The starting design is a 71-residue helical minibinder that lays its second helix against the heme-degrading monooxygenase HmoA from Bosea sp. OK403, on a mostly helical surface bordered by strand residues.

Target: MIVTVLRSRLKPGVQDEYGPAAQRMSERARTMPGYVSHKGFVADDGERVTIVEFETEEALNQWRVDIEHREAKKRGFENFYSEFKYQICSVIRARAWLAKAPPGKAG

Starting design: GEVEKLMRLFREFERLLEKAKRSGKSNWRLMLAAEEAYVAAKMILKNNPDIDPGVREAIERILEVVEKYEQ

This is the structural model for those sequences.
Amino acid sequence: MIVTVLRSRLKPGVQDEYGPAAQRMSERARTMPGYVSHKGFVADDGERVTIVEFETEEALNQWRVDIEHREAKKRGFENFYSEFKYQICSVIRARAWLAKAPPGKAG
Amino acid sequence: GEVEKLMRLFREFERLLEKAKRSGKSNWRLMLAAEEAYVAAKMILKNNPDIDPGVREAIERILEVVEKYEQ
């Protein structure tokens, strides 16, 4: 599994335009072969982090060169971002836990 | 073809890299050019396991240059 971590900051005054554009790319990513997840976060200081997961590097590479995605990245650099950086990571180990009901008692 | 496209992408990456070194400024076009060259090179190698050894070596050298930039 491959995880991308994208960190960015927006120019002043673009939040209303950025939100819909980011949502369109999230929806596009869901249609890509090998898609696992796409989620955005905003820190208290305004830094944005997007975590995108794909099953394989090959699947991620198809996403990276997707024409609509590449045009959206160009528009992002031209219109939205004052700062942008990314890391592409392999997952060494992973576990998940959900705090729902008491263990062994609820379904 | 695919190799010719890779060579054009790599030349553009090299041009932008040199420009960035001279200006000392970050350049998002350079970041995207690196991505394009990297992905094009990886796809050619993946899709053509029997490619001419000389061509394979040239593509692998391009990958090394782009990967060093992304370090």

Nothing here is measured in a lab: both the structures and the effects of mutations are computed predictions.

At one end of the binder's helix 2, W28 and L32 pack around the target's F77, while M31 meets the target's F84 and Y86. In the middle, binder E35 forms salt bridges with a basic cluster, target R64, R70 and K73, and binder E36 also pairs with R70. Further along, binder Y38 hydrogen-bonds to target E57, and binder V39, M43 and K46 lie along the target's stretch from E58 to V65. From helix 3, binder E70 hydrogen-bonds to target Y86.

Each round mutates the template, meaning the best design so far. Mutations are carried forward only when the variant is predicted to bind better.

## Round 1: E35M/V39L/K42H

When E35M/V39L/K42H is introduced into the template, predicted binding is greatly weakened. The variant has no reliable placement on the target, so its contacts are unknown. Methionine cannot replace the salt bridges of binder E35, a plausible cause, although the other two mutations may contribute.

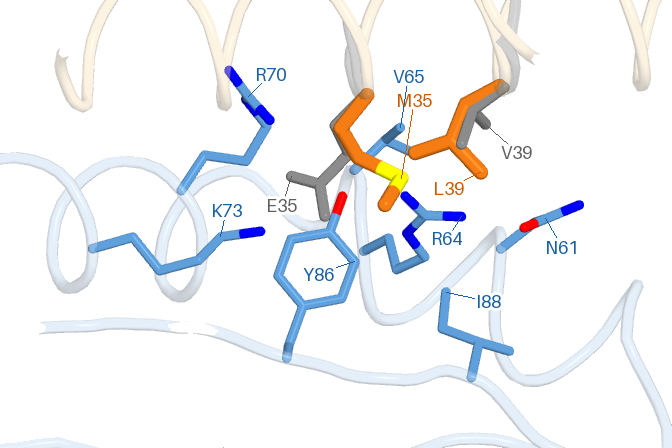
E35M and V39L, laid onto the template's pose near target R64, V65, R70 and K73, with old side chains gray, new ones orange and target residues blue. These views use one predicted model apiece and draw its polar contacts as dashes; the text goes by what most predictions agree on, which may be fewer bonds.

## Round 2: L32M/V39D/M43V

The predicted change in binding for L32M/V39D/M43V is a large decrease. Binder M32 still touches target F77 but loses the backbone hydrogen bond to R70, and the shorter V43 no longer reaches target Q62. Binder D39 gains a salt bridge to target R64, while E35 loses its bridge to target R70. One new charge pair apparently cannot repay these losses.

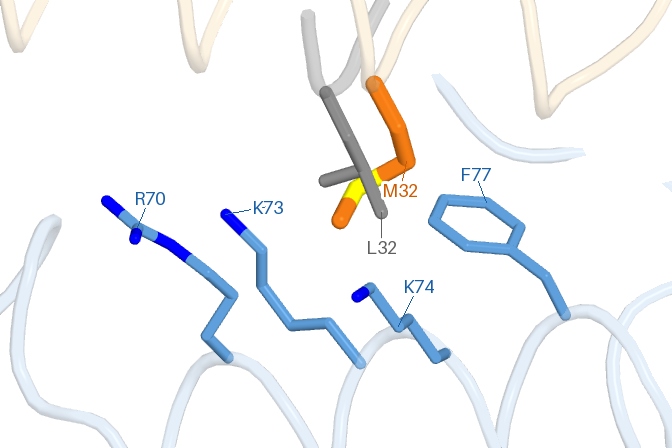
L32M beside target R70, K73, K74 and F77.

## Round 3: E35S/E36D/E70K

With E35S/E36D/E70K, computed binding comes out far weaker than for the template, and no dependable pose emerges. The binder loses one acid, shortens another and turns a third into a base, which probably makes it a poor match for the target's basic cluster.

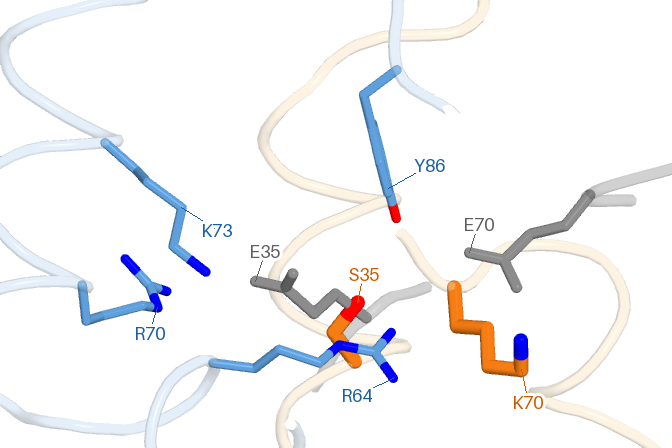
E35S and E70K with target R64, R70, K73 and Y86.

## Round 4: E36R/E70V

Judged against the template, E36R/E70V confers greatly diminished predicted binding. The binder adopts a different pose: R36 pairs with target E78 instead of R70, and V70 trades the hydrogen bond to target Y86 for contacts with R64 and R70. Repulsion between arginines may encourage the move.

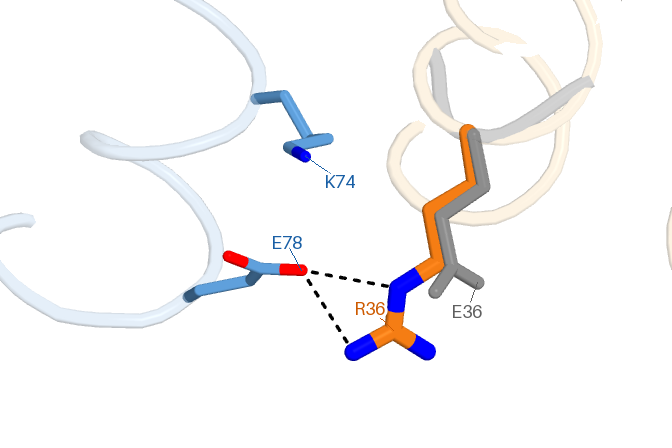
E36R near target K74 and E78, with the old binder laid onto the new pose.

## Round 5: W28F/M31F/Y38Q

Introducing W28F/M31F/Y38Q weakens predicted binding. The smaller ring of binder F28 loses target K74, F31 adds contact with target F77, and Q38 hydrogen-bonds to target R64 instead of E57. Binder E35 also loses its bridge to target R70, and binder E70 its bond to target Y86, suggesting that the repacking disturbs polar contacts elsewhere.

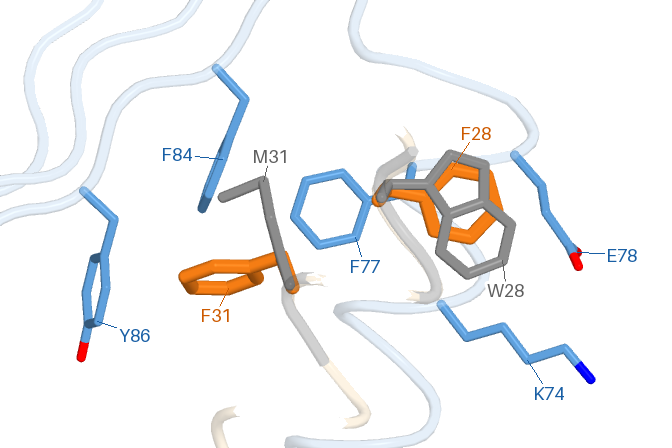
W28F and M31F against target K74, F77, E78, F84 and Y86.

## Round 6: L32F/E35R

For L32F/E35R, the computed effect on binding is a steep drop, with no trustworthy pose. In the template's arrangement, binder R35 would face three positive target side chains, and F32 would need more room than leucine. Either could be responsible.

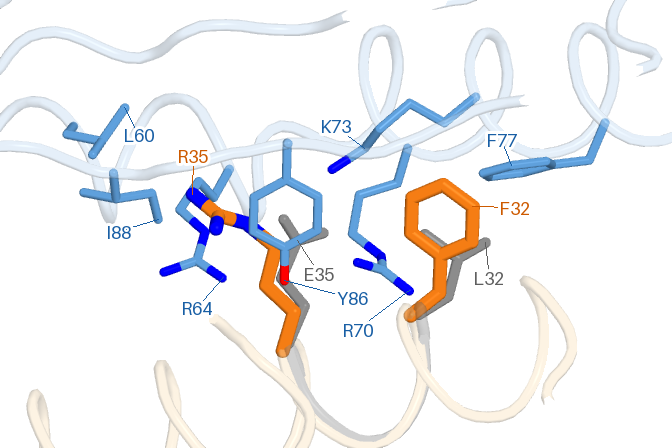
L32F and E35R, laid onto the template's pose near target R64, R70, K73 and F77.

## Round 7: E36R/E70A

With E36R/E70A, predicted binding comes out weaker than for the template. Binder R36 sits close to target R70, replacing attraction with like charges, and A70 cannot supply the side-chain hydrogen bond to target Y86. The loss is milder than in round 4, which differs only by valine at binder position 70, so that position matters too.

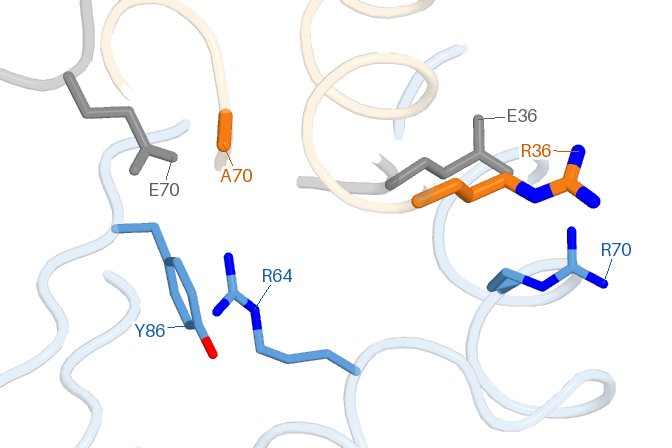
E36R and E70A with target R64, R70 and Y86.

## Round 8: E35D/E36D/V39D

Relative to the template, E35D/E36D/V39D gives diminished modelled binding. Binder D36 keeps the bridge to target R70, and D39 adds one to target R64. Binder D35, however, bridges only R64 of the target's three basic residues. Aspartate is one methylene shorter than glutamate, so reach seems to matter alongside charge.

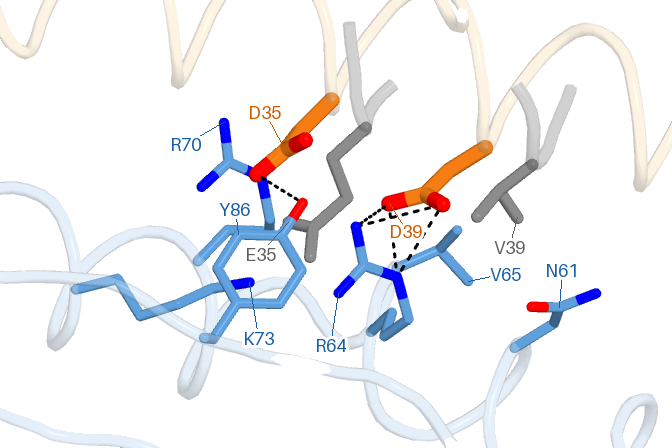
E35D and V39D near target R64, V65, R70, K73 and Y86.

## Round 9: L32I/E36R/E70Y

When L32I/E36R/E70Y enters the template, binding is predicted to weaken sharply, and the binder cannot be placed with confidence. The charge reversal opposite target R70 recurs, now with a branched isoleucine at binder position 32 and a bulky ring at 70. Their effects cannot be separated.

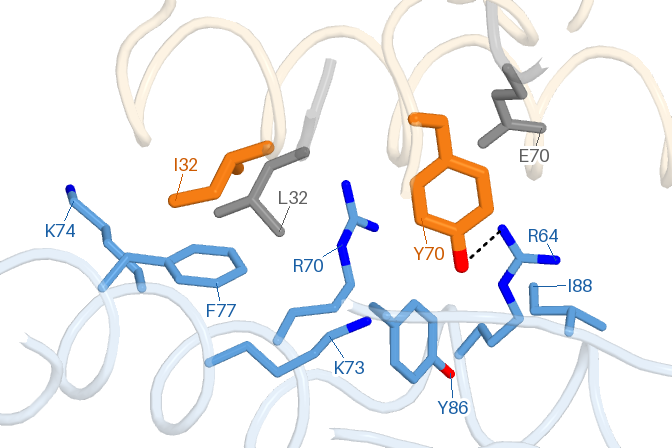
L32I and E70Y with target R64, R70, F77 and Y86.

## Round 10: E35S/E36L/K42F

The expected change in binding for E35S/E36L/K42F is a large decrease. There is no reliable pose to inspect, but both helix 2 acids that paired with the target's basic cluster are gone. That is a likely cause, though it does not show that each mutation is harmful alone.

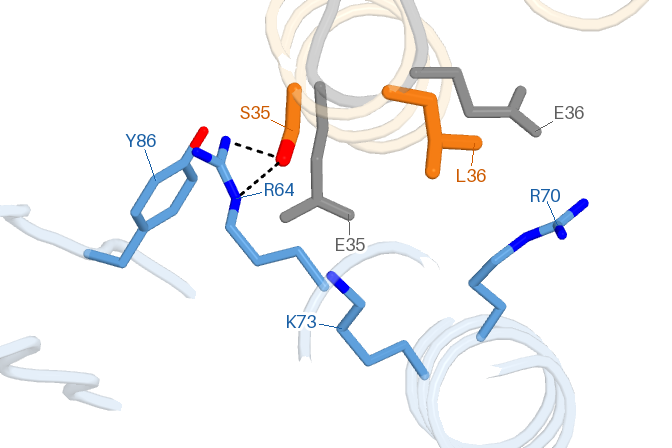
E35S and E36L with target R64, R70, K73 and Y86.

## Round 11: E35Y/V39I

With E35Y/V39I, modelled binding comes out much weaker, and the pose is uncertain. Isoleucine adds just one carbon at binder position 39, whereas tyrosine puts a large neutral ring in place of a salt-bridging acid. The latter is the stronger suspect.

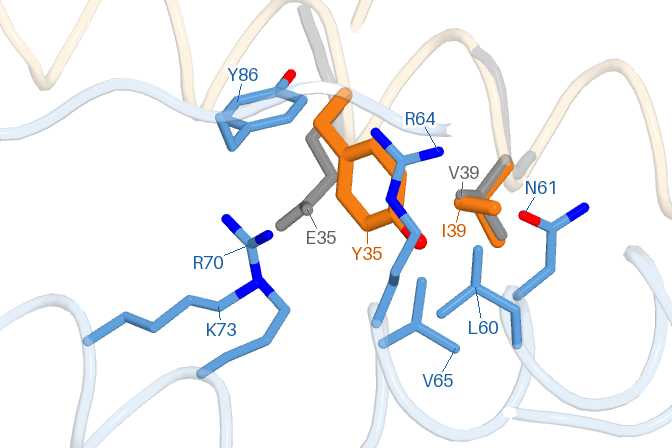
E35Y and V39I, laid onto the template's pose near target N61, R64, V65, R70 and K73.

## Round 12: M43D/E70K

Judged against the template, still the starting design, M43D/E70K confers far poorer predicted binding. No dependable pose is found. Binder D43 would bring an acid near target E58, and K70 a base near target R64, so repulsion is possible at both sites.

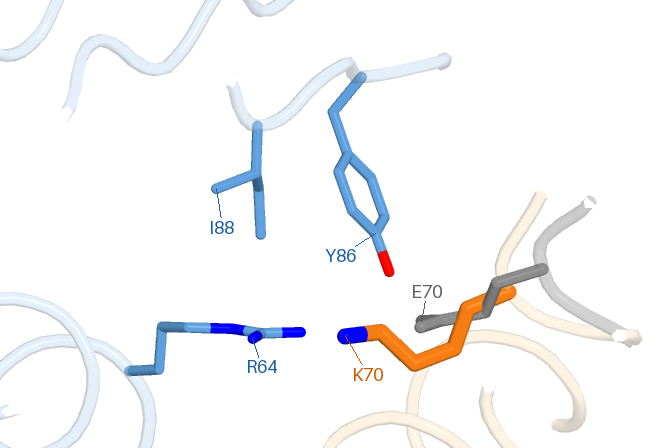
E70K, laid onto the template's pose near target R64, Y86 and I88.

## Round 13: K25E/K42W

When K25E/K42W is introduced, predicted binding improves. Binder K42 only grazes target E57 and N61, whereas W42 packs against target E57 and E58 and hydrogen-bonds to E57. Binder M43 also gains contact with target E58. Tryptophan offers a broad face for the glutamates' carbon chains and an NH for hydrogen bonding.

Binder position 25 lies in a loop with no lasting target contact, so W42 is the likelier contributor, though it is not tested alone. Both mutations join the template.

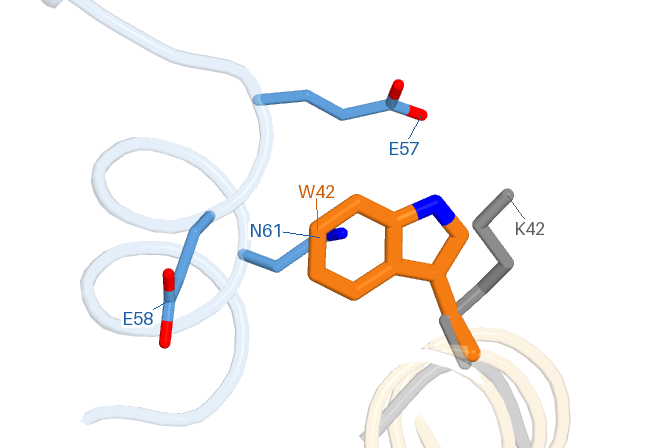
K42W beside target E57, E58 and N61.

## Round 14: K5E/E36L/N47R

The predicted change in binding for K5E/E36L/N47R is an increase. Binder L36 gives up the salt bridge to target R70 but still packs against it, and also reaches target V65. Binder R47 forms a salt bridge with target E58, where asparagine has no steady partner. Position 5, on the binder's helix 1, stays off the interface.

Nonpolar packing and the new charge pair plausibly outweigh the lost bridge; the acid at binder position 36 is dispensable here. All three mutations are carried forward.

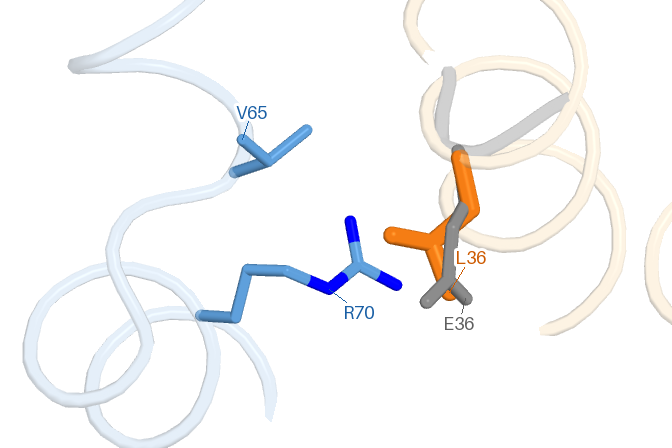
E36L against target V65 and R70.

## Round 15: E35D/A40S

With E35D/A40S, computed binding comes out weaker than for the new template. As in round 8, binder D35 keeps the bridge to target R64 and hydrogen-bonds to Y86, but loses R70 and K73. Binder L32 also loses its backbone bond to target R70. Binder position 40 makes no steady contact either way, which points to the shortened acid, although serine may also destabilize the helix.

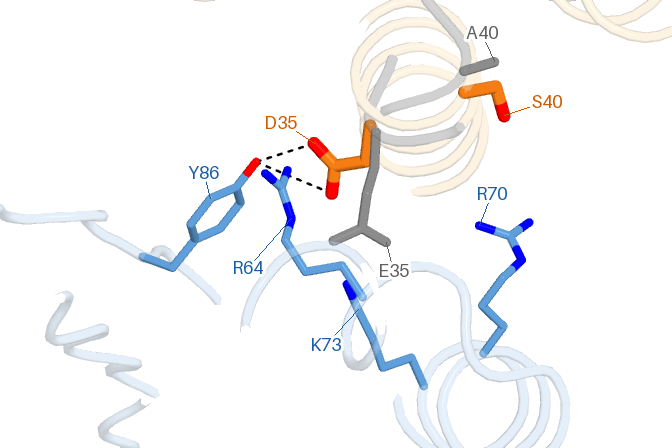
E35D and A40S with target R64, R70, K73 and Y86.

## Round 16: E35I/V39I

Compared with the template, E35I/V39I gives greatly diminished predicted binding and no credible pose. Isoleucine at binder position 35 offers the target's basic cluster no countercharge. V39I again accompanies the change, but every variant lacking an acid at 35 has lost a reliable pose, whatever its other mutations.

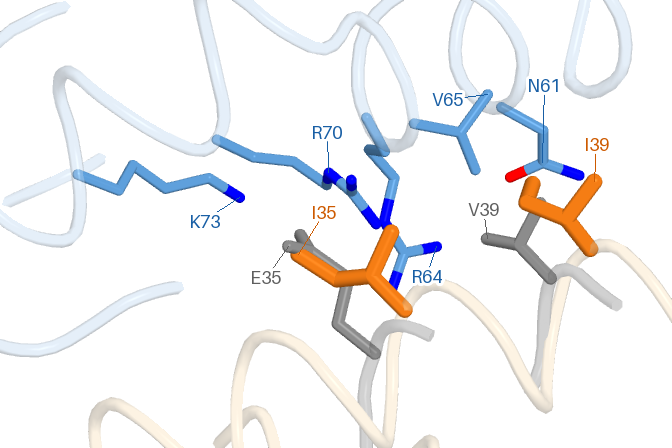
E35I and V39I with target N61, R64, V65, R70 and K73.

## Round 17: R29N/L36V/R47M

Introducing R29N/L36V/R47M weakens modelled binding severely. Binder V36 no longer reaches target V65, M47 loses the bridge to target E58, and N29 gives up a marginal contact with target E78. Binder E35 also loses its bridge to target R70. Both contacts gained in round 14 disappear, which supports their value without ranking them.

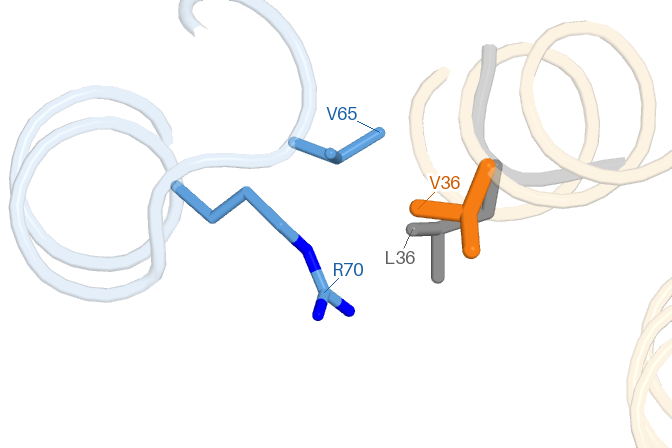
L36V beside target V65 and R70.

## Round 18: V39A/R47L

For V39A/R47L, the predicted effect on binding is a large decrease. Binder V39 touches target N61, R64 and V65 in the template, but alanine keeps only N61. Binder L47 merely brushes target E58, and binder L32 and E35 lose their polar links to target R70. Lost packing, lost charge pairing or both could explain the result.

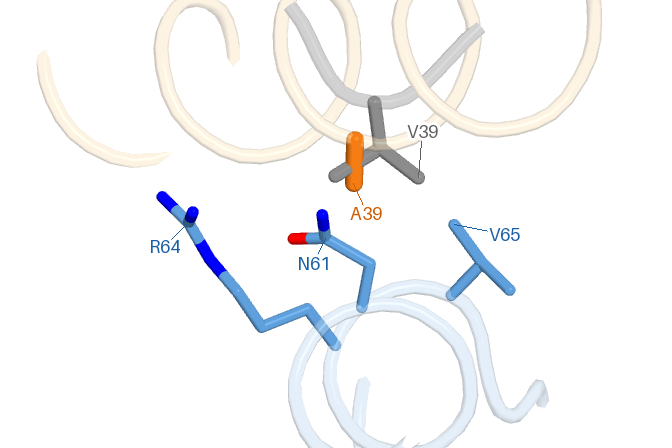
V39A with target N61, R64 and V65.

## Round 19: K19E/V39A/M43L

With K19E/V39A/M43L, predicted binding comes out stronger than for the template. Binder A39 keeps target N61 and R64 but loses V65, which binder L43 picks up while still contacting target E58 and N61. Binder W42 and R47 gain packing against target N61 and E58, respectively. Binder E19, on helix 1, has no steady target contact.

V39A thus appears in both a loss and a gain. Here R47 is retained and leucine may cover what alanine vacates, so the small residue's value probably depends on its neighbours. All three mutations are kept.

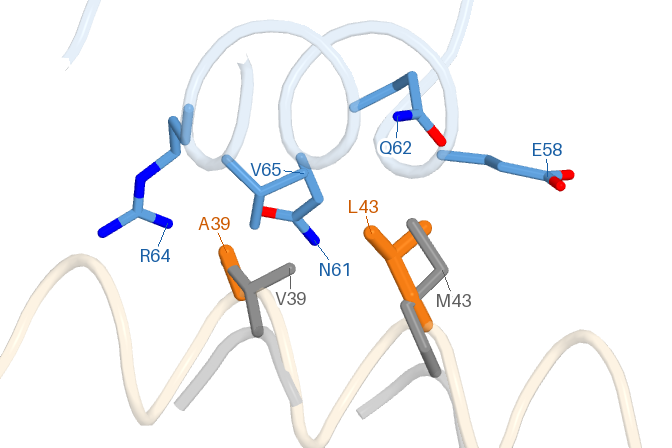
M43L and V39A against target E58, N61, Q62, R64 and V65.

## The final design and what the target wants

The round 19 variant is the best overall, with far better predicted binding than the start and a confidently modelled interface. It carries K5E/K19E/K25E/E36L/V39A/K42W/M43L/N47R.

Final design: GEVEELMRLFREFERLLEEAKRSGESNWRLMLAAELAYAAAWLILKRNPDIDPGVREAIERILEVVEKYEQ

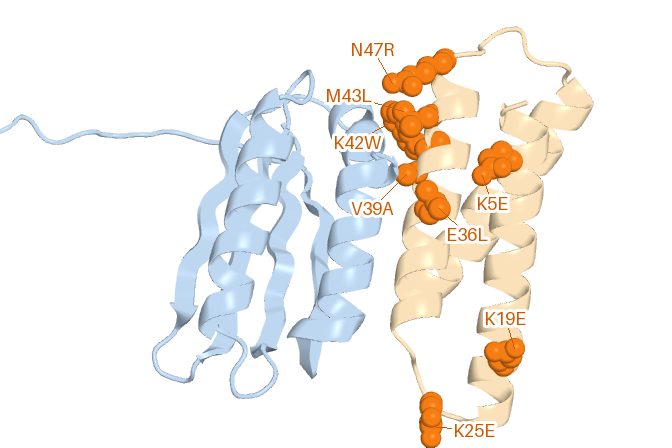
The final complex, with the target pale blue, the binder pale orange and side chains that differ from the start as orange spheres.

The predictions favor a binder helix centred on glutamate at position 35, with the charge and length to bridge target R64, R70 and K73. They also favor keeping the nonpolar W28, M31 and L32 against the target's aromatic F77, F84 and Y86, and binder E70 beside target R64 and Y86.

Toward the target's acidic E57 and E58, the favored binder residues are tryptophan at 42, for packing and a hydrogen bond, and arginine at 47, for a salt bridge. In between, leucines at binder positions 36 and 43 cover target V65, and alanine at 39 fits in that setting. The binder's three lysine-to-glutamate mutations lie off the interface, and contacts do not explain any part they play.

The predictions disfavor shortening, neutralizing or reversing binder E35, placing arginine at 36 or lysine at 70, shrinking 43 to valine or aspartate, and removing the charge at 47. Because every round combines mutations, these preferences are inferences, best supported where the same pattern recurs, as at position 35.